Student: What is the target, and where does the binder sit on it?

Tutor: It is a bacterial protein containing a polymerase beta nucleotidyltransferase domain. The site is a helix with exposed hydrophobic side chains, flanked by charged loops.

Student: Here is the target: MNALIKEKVGLFLERLSDNGITPEKAYIFGSYAKGIENRLSDIDIAIISSGLSNDRFKERIRLMKIAYSVDSRIEPVPFNSATFVEEDPLVWEILTTGMLL

And here is the starting minibinder, 84 residues long: MSFSNRKFKKIFKKVLFKLAEYLVNNNGDEDFDDILDKVLKEANVDEEEEKELRKYFTEDVFKDFTIEELKAIARNLRIFLKRR

Here is the predicted structure of the unmutated complex.
């Protein structure tokens, strides 16, 4: 993952905290974590916090507002801490191929 | 149609950025639903895409956006179109 992308991701996480969204864990996953990204690829970031509700539509929009003010390639995926479980196939992918931030 | 769909994610971003642009330029003369109707028409979304997008783009979700937040989002439209 190149230095510019790491900088954008870091800024996004900082702004989450500034907006009262404290990530307990965060992962990069998808093409950037697998090293198969291209210039059109989204930067998929899982955000895990007990402060995120189970209303994933609303939480996703709230995260996207912050992400897209930093870089429009950032695609945040919210998880309430209780729902970040290996039984979810997406969580399994994140845990096995993702990069902890 | 889910947000993990690559085509849908692209349409979602385009609509989001266009909507932000309209909201920045709105002097209070049009309500949210009228602005959204214009954005969806300009984005040339099909009927199934529109149905799905209207689940996300509601006034309640966007009512608390500041003008500065909307400006920041809207500037991504030009960058987004260049990436295509």
């Amino acid at each position: 993952m190149n230095a510019l992308i790491k900088e954008k991701v870091g800024l996004f996480l900082e702004r989450l905290s500034d907006n009262g969204i404290t990530p307990e864990k965060a992962y990069i996953f998808g093409s950037y974590a697998k090293g198969i990204e291209n210039r059109l690829s989204d930067i998929d970031i899982a955000i895990i916090s007990s402060g995120l509700s189970n209303d994933r539509f609303k939480e996703r929009i709230r995260l996207m507002k912050i992400a897209y003010s930093v870089d429009s390639r950032i695609e945040p995926v919210p998880f309430n801490s209780a729902t970040f479980v290996e039984e979810d196939p997406l969580v399994w992918e994140i845990l096995t191929t993702g990069m902890l931030l | 149609m889910s947000f993990s769909n690559r085509k849908f994610k692209k349409i979602f971003k385009k609509v989001l950025f266009k909507l932000a642009e309209y909201l920045v330029n709105n002097n209070g003369d049009e309500d949210f639903d009228d602005i959204l109707d214009k954005v969806l028409k300009e984005a040339n979304v099909d009927e199934e895409e529109e149905k799905e997008l209207r689940k996300y783009f509601t006034e309640d979700v966007f009512k608390d956006f500041t003008i500065e937040e909307l400006k920041a989002i809207a500037r991504n439209l030009r960058i987004f179109l260049k990436r295509r």

How do they meet?

Tutor: The structures are computed rather than measured, so every effect on binding is a prediction too. Binder F3, F12, L16, F17 and Y56 together cover target F57, I61, M64 and Y68. Binder K9 forms salt bridges with target D42 and D44, and binder K13 with target D42 and E75. Each trial is compared with the best design so far, the working design.

Student: Does binding get worse or better with K9R and L16F?

Tutor: Better, most likely, so both are kept. In the binder's first helix, F16 reaches target M64 as well as Y68, plausibly because a ring covers more hydrophobic surface. Binder R9 trades the lysine's salt bridges for packing and a backbone hydrogen bond with target R60. The pose also shifts, and neither substitution can take sole credit.

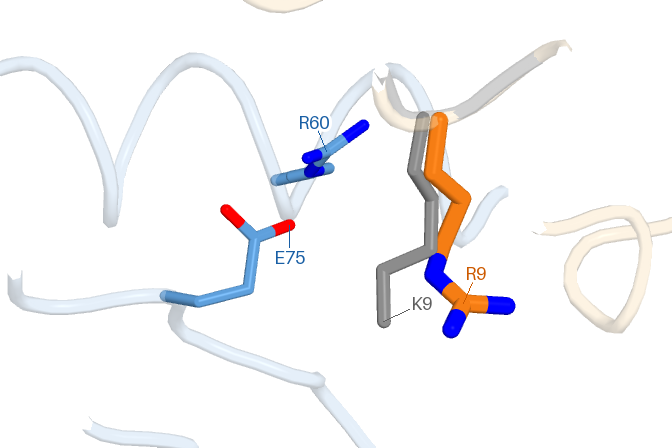
K9R near target R60 and E75, with the old binder laid onto the new pose, the old side chain gray, the new one orange and target residues blue. Dashes in these pictures mark polar contacts in a single prediction; the description keeps to bonds found in a majority of the models.

Student: What's the likely effect of F12L, E52I and F57L?

Tutor: Likely a loss in binding, so the working design stays. The smaller binder L12 keeps target I61 and M64 but loses target F57, which binder I52 now touches. Binder L57 still meets target I61. Removing two rings may thin the packing, though their effects aren't separated.

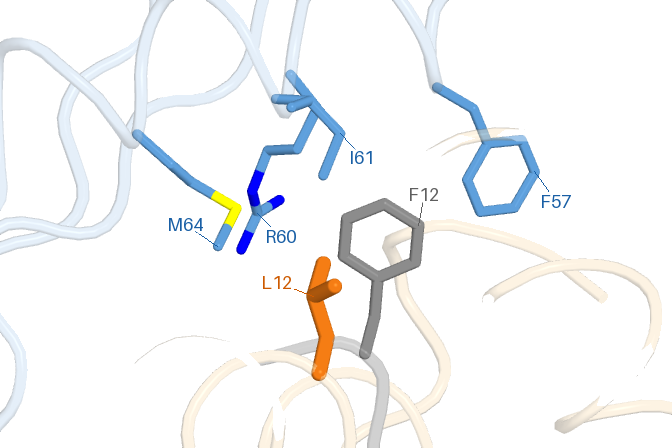
F12L with target F57, R60, I61 and M64.

Student: Suppose I say M1L, R9L and F65R would impair recognition. True?

Tutor: True, the predicted loss is large, and they are dropped. Binder R9 had engaged target R60, binder F65 lay against target K65, and binder M1 only grazed target F57. The variant cannot be placed reliably, so repulsion between the new arginine and target K65 is only a guess.

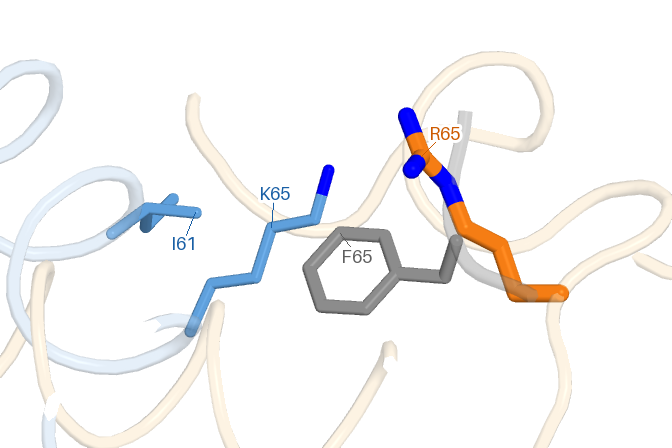
F65R laid onto the earlier design's pose, with target I61 and K65.

Student: Do D46P, K71E and F80Y weaken binding?

Tutor: No, they are predicted to strengthen it, and all carry forward. None of these positions had a steady target contact, and now only Y80 brushes target S72. Nearby in the binder's fifth helix, A72 gains packing on target S69, and N76 a hydrogen bond to the backbone of target Y68. That helix may sit better, though the cause is unclear.

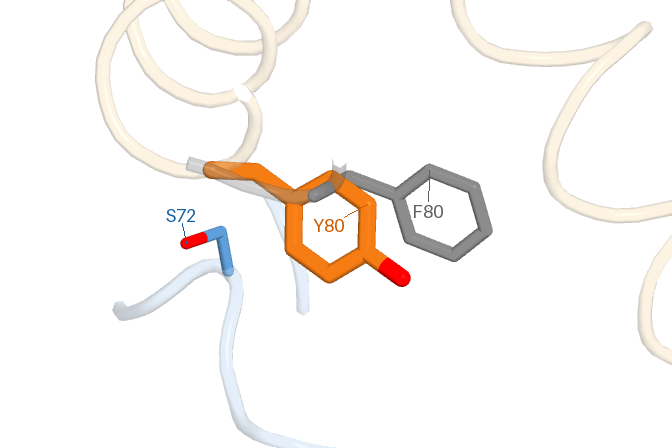
F80Y with target S72.

Student: Hypothetically, would E49Q and R83A make binding worse or better?

Tutor: Worse, by prediction, so neither stays. Binder R83 lay against target R73 despite their like charges, whereas alanine only skims target L40. Binder position 49 has no steady contact either way. Lost packing might matter in this design, but so might E49Q.

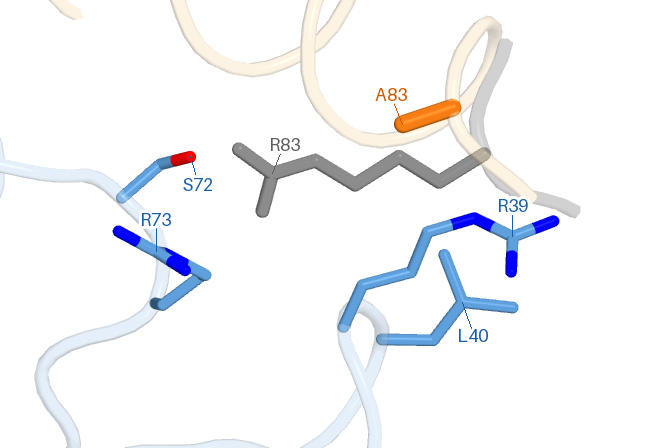
R83A with target R39, L40, S72 and R73.

Student: Are F12N and F16H likely to hurt the interaction?

Tutor: Yes, they likely hurt it badly, and both are discarded. Binder F12 covered target F57, I61 and M64, while asparagine holds none of them. In a shifted pose, binder H16 touches target I61 and hydrogen-bonds to Y68, but loses M64. Polar side chains appear to suit this greasy patch poorly.

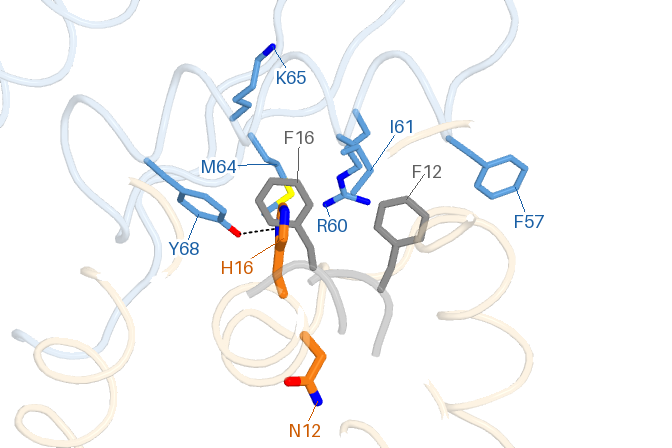
F16H and F12N with target F57, I61, M64 and Y68.

Student: Does binding get worse or better with F12L, F57L and T66S?

Tutor: Worse, most likely, so the working design stands. Binder L12 again loses target F57, binder L57 keeps target I61, and S66 makes no steady contact. The same leucine pair has now appeared in two losses, without showing whether either alone is costly.

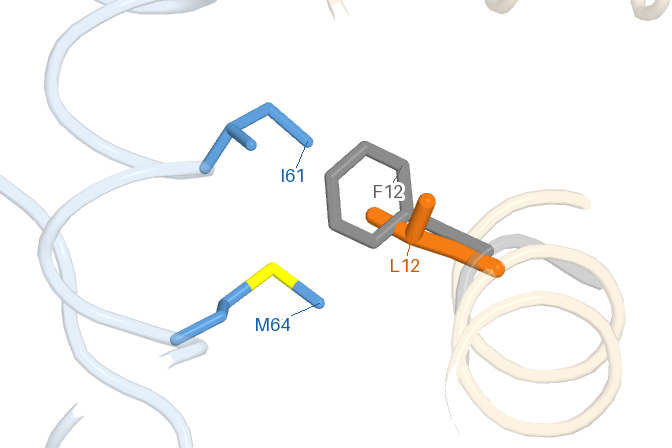
F12L with target I61 and M64, the old binder laid onto the new pose.

Student: What's the likely effect of S2N, A43V and F65L?

Tutor: Likely a loss in binding, and they are set aside. Binder L65 rests on target K65 as the phenylalanine did, while N2 and V43 have no lasting contact. Elsewhere, binder E69 loses its salt bridge to target K65 and binder F17 leaves target Y68, which may contribute.

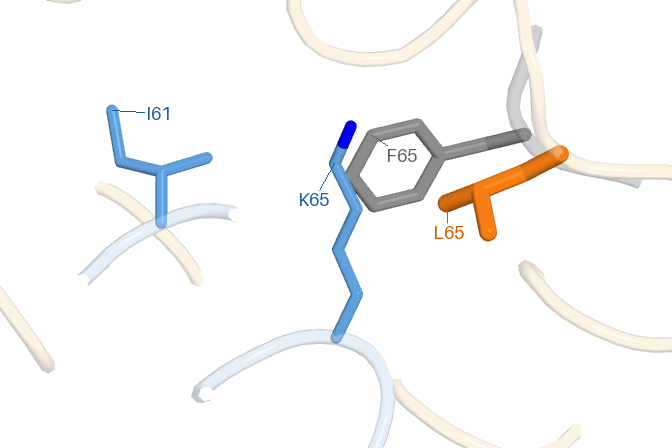
F65L with target I61 and K65.

Student: F12L, E52I and F65L would impair recognition. True?

Tutor: Not true; recognition is predicted to improve, and all three join the working design. Binder I52, in the third helix, gives target F57 a hydrophobic partner where glutamate made no steady contact. Binder L12 retains only target M64, and binder L65 stays on target K65.

Each substitution appeared earlier in a losing set, so context matters. I52 may compensate for the smaller L12, provided binder F57 keeps its ring, but that is an inference.

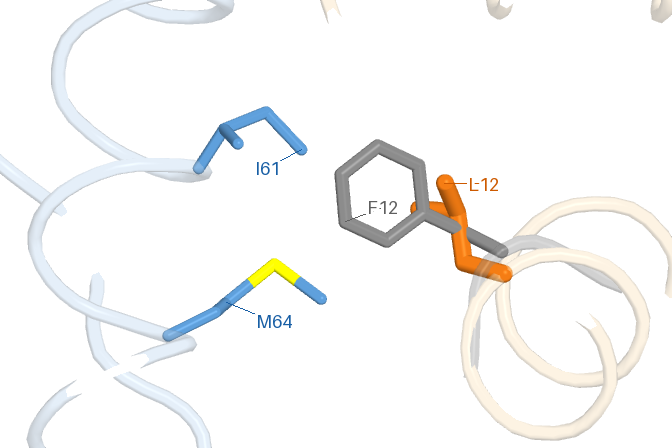
F12L beside target I61 and M64, with the old binder overlaid on the new pose.

Student: Do Y56D, A72L and N76S weaken binding?

Tutor: Yes, predicted binding falls sharply, so none is kept. Binder Y56 lay across target D55, F57 and K58, binder A72 sat against target S69, and binder N76 hydrogen-bonded to the backbone of target Y68 and S69. No dependable pose emerges for the variant. Aspartate may repel target D55, leucine may crowd the helix, and serine may be too short for those bonds.

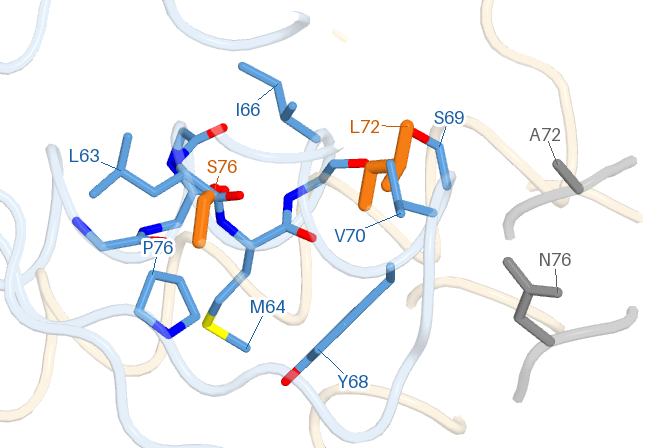
N76S and A72L laid onto the earlier design's pose, with target residues including K65, Y68 and S69.

Student: Would F8L, V61L and L77K make this binder worse or better?

Tutor: Far worse, the prediction says, so they go. Binder L77 packed against target Y68 and S72, and lysine gives that up. Binder Y80 also loses its hydrogen bond to target D42. Binder L8 still meets target F57, and binder L61 adds packing on target I61, so L77K is the natural suspect, though it isn't isolated.

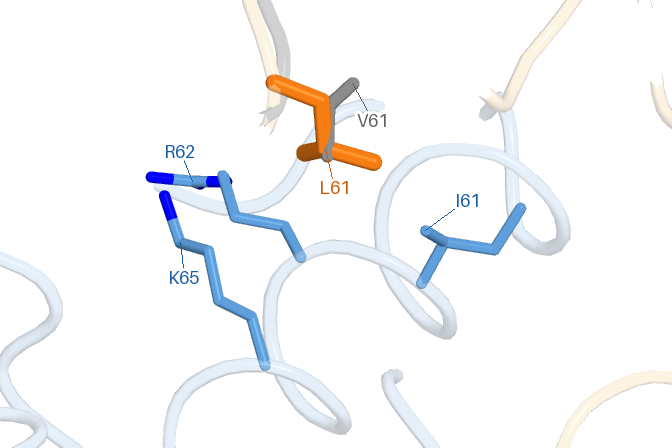
V61L with target I61, R62 and K65.

Student: Are F3Y and I52L likely to hurt the interaction?

Tutor: No, it probably stays about the same, and the working design is unchanged. Binder Y3 keeps target F57 but loses R60. Binder L52 covers target F57 as isoleucine did, suggesting that either hydrophobic shape serves.

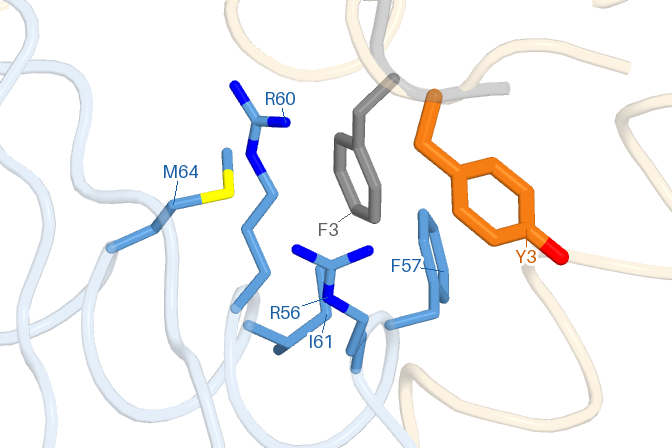
F3Y with target R56, F57, R60, I61 and M64.

Student: Does binding get worse or better with I52L and R84Q?

Tutor: Most likely neither, so they aren't adopted. Binder L52 again meets target F57. The binder's terminal R84 had a salt bridge to target D42 and a hydrogen bond to the backbone of target L40, while glutamine merely grazes L40. Such bonds at a chain end may be worth little.

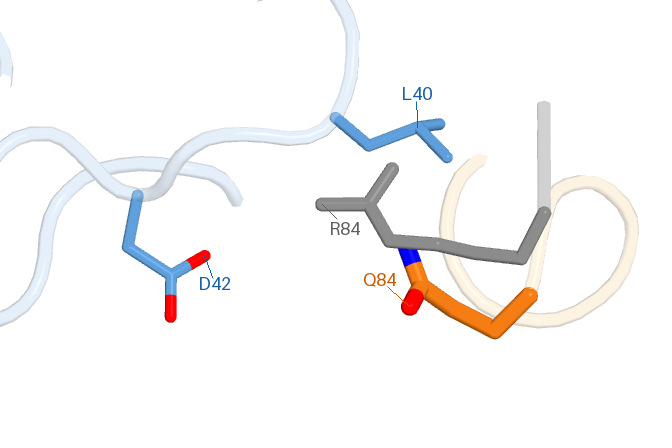
R84Q with target L40 and D42.

Student: What's the likely effect of D64W and R83V?

Tutor: Likely a large loss in binding, so both are rejected. Binder D64, in a loop, formed a salt bridge with target K65, and tryptophan finds no steady contact. Binder V83 packs against target L40, which arginine hardly reached. The missing charge pair seems the likelier cause.

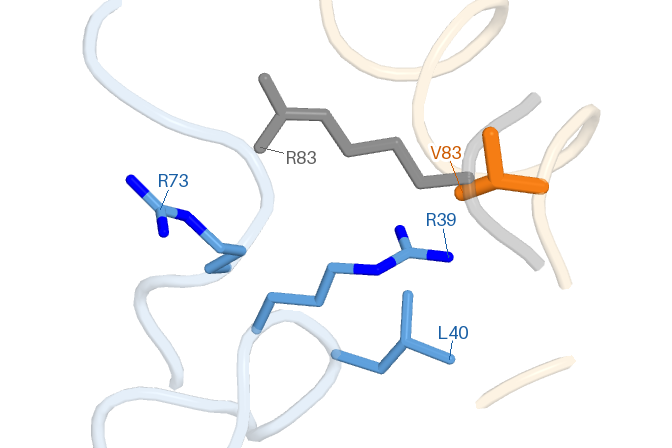
R83V with target R39, L40 and R73.

Student: N27P and L53I would impair recognition. Is that true?

Tutor: Not true; modelled recognition improves, and both carry forward. Neither position has a steady target contact before or after, so the contacts don't explain it. Proline might stiffen its loop, or isoleucine adjust the packing of the binder's third helix.

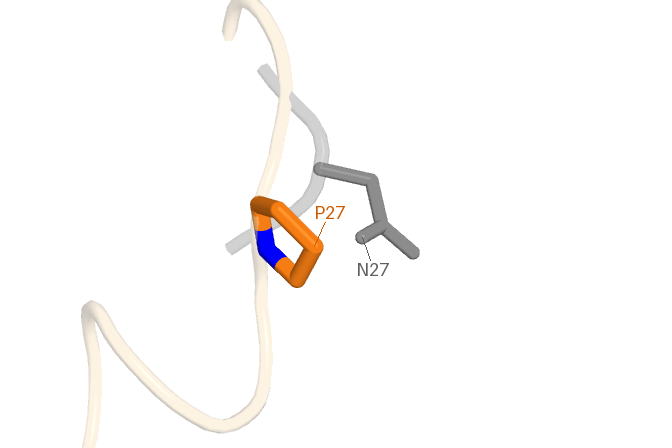
N27P, with no target residue close enough to draw.

Student: Do K7Q, N25K and R75K weaken binding?

Tutor: No, predicted binding looks unaffected, and the working design stays. These positions in the binder's first and fifth helices have no steady hold on the target in either form, which may explain their tolerance.

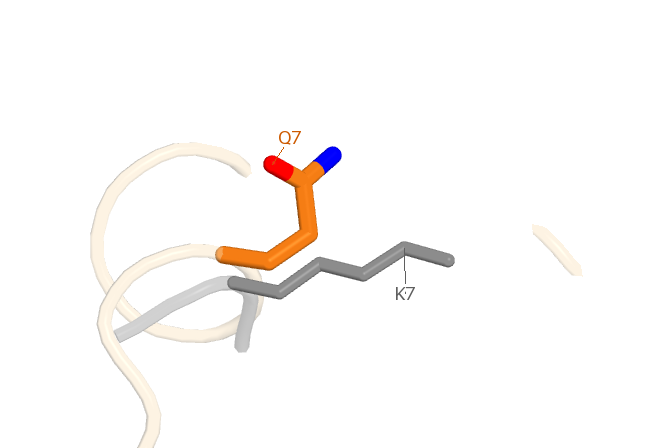
K7Q, with no target residue near enough to show.

Student: Hypothetically, would K7Q and R83A make binding worse or better?

Tutor: Neither, by prediction, so they are left out. Binder Q7 stays off the interface, and position 83 only brushes target L40 with either side chain. When R83A appeared earlier, arginine had packing on target R73 to lose. Here it doesn't, which could explain the difference, as could the absence of E49Q.

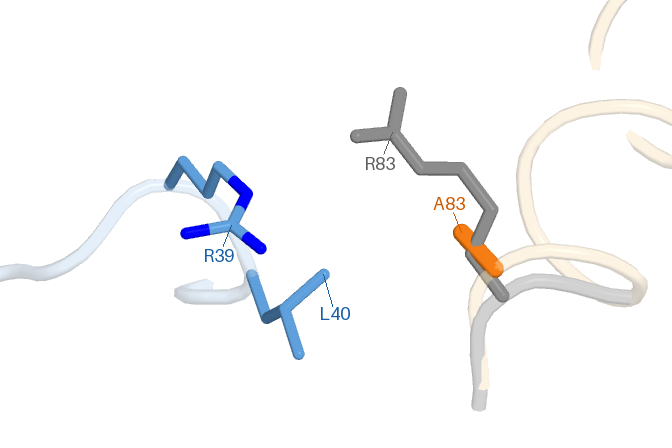
R83A with target R39 and L40.

Student: Are F17L, V39A and E42K likely to hurt the interaction?

Tutor: No, it is expected to stay much the same, and they aren't kept. Binder F17 began against target Y68 but has no steady contact in the working design, and neither does leucine. Positions 39 and 42, in the binder's second helix, also remain off the interface.

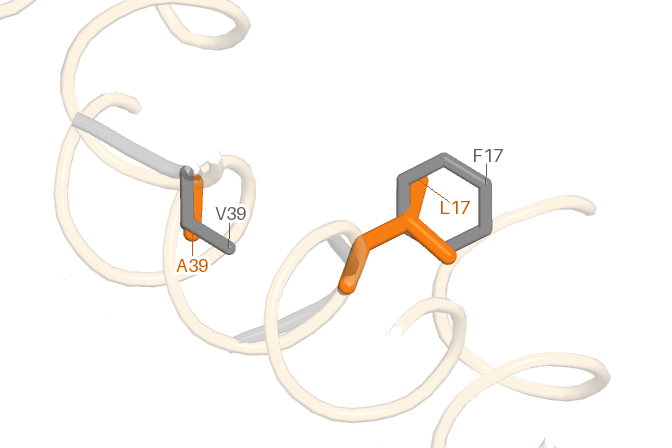
F17L and V39A, with no target residue close enough to draw.

Student: Which design comes out best overall?

Tutor: The one carrying K9R, F12L, L16F, N27P, D46P, E52I, L53I, F65L, K71E and F80Y. It is predicted to bind far better than the start, with a confidently modelled interface. Its sequence is: MSFSNRKFRKILKKVFFKLAEYLVNNPGDEDFDDILDKVLKEANVPEEEEKIIRKYFTEDVFKDLTIEELEAIARNLRIYLKRR

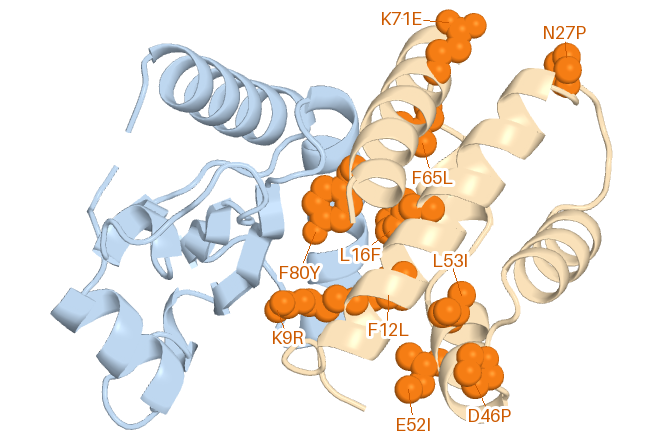
The whole final complex, with the target pale blue, the binder pale orange and side chains that differ from the start as orange spheres.

Student: So what does this target want from a binder?

Tutor: The predictions favor hydrophobic cover along the target helix. Binder F16 spans target I61, M64, K65 and Y68, with binder L12 also on M64. Binder F3, F8, I52 and Y56 surround target F57, binder F57 sets a ring on target I61, and binder I73 and L77 cover target Y68.

Around that core, they favor complementary polar groups: binder K13 for target D42 and E75, acidic binder D64 for target K65, binder N76 for the target backbone, and binder Y80 for target D42. A small binder A72 fits against target S69.

Because substitutions came in groups, single-position lessons remain inferences. Still, the predictions argue against polar or charged replacements at binder 12, 16, 56 and 77, a positive charge at 65, losing the acid at 64, or shrinking both 12 and 57 to leucine.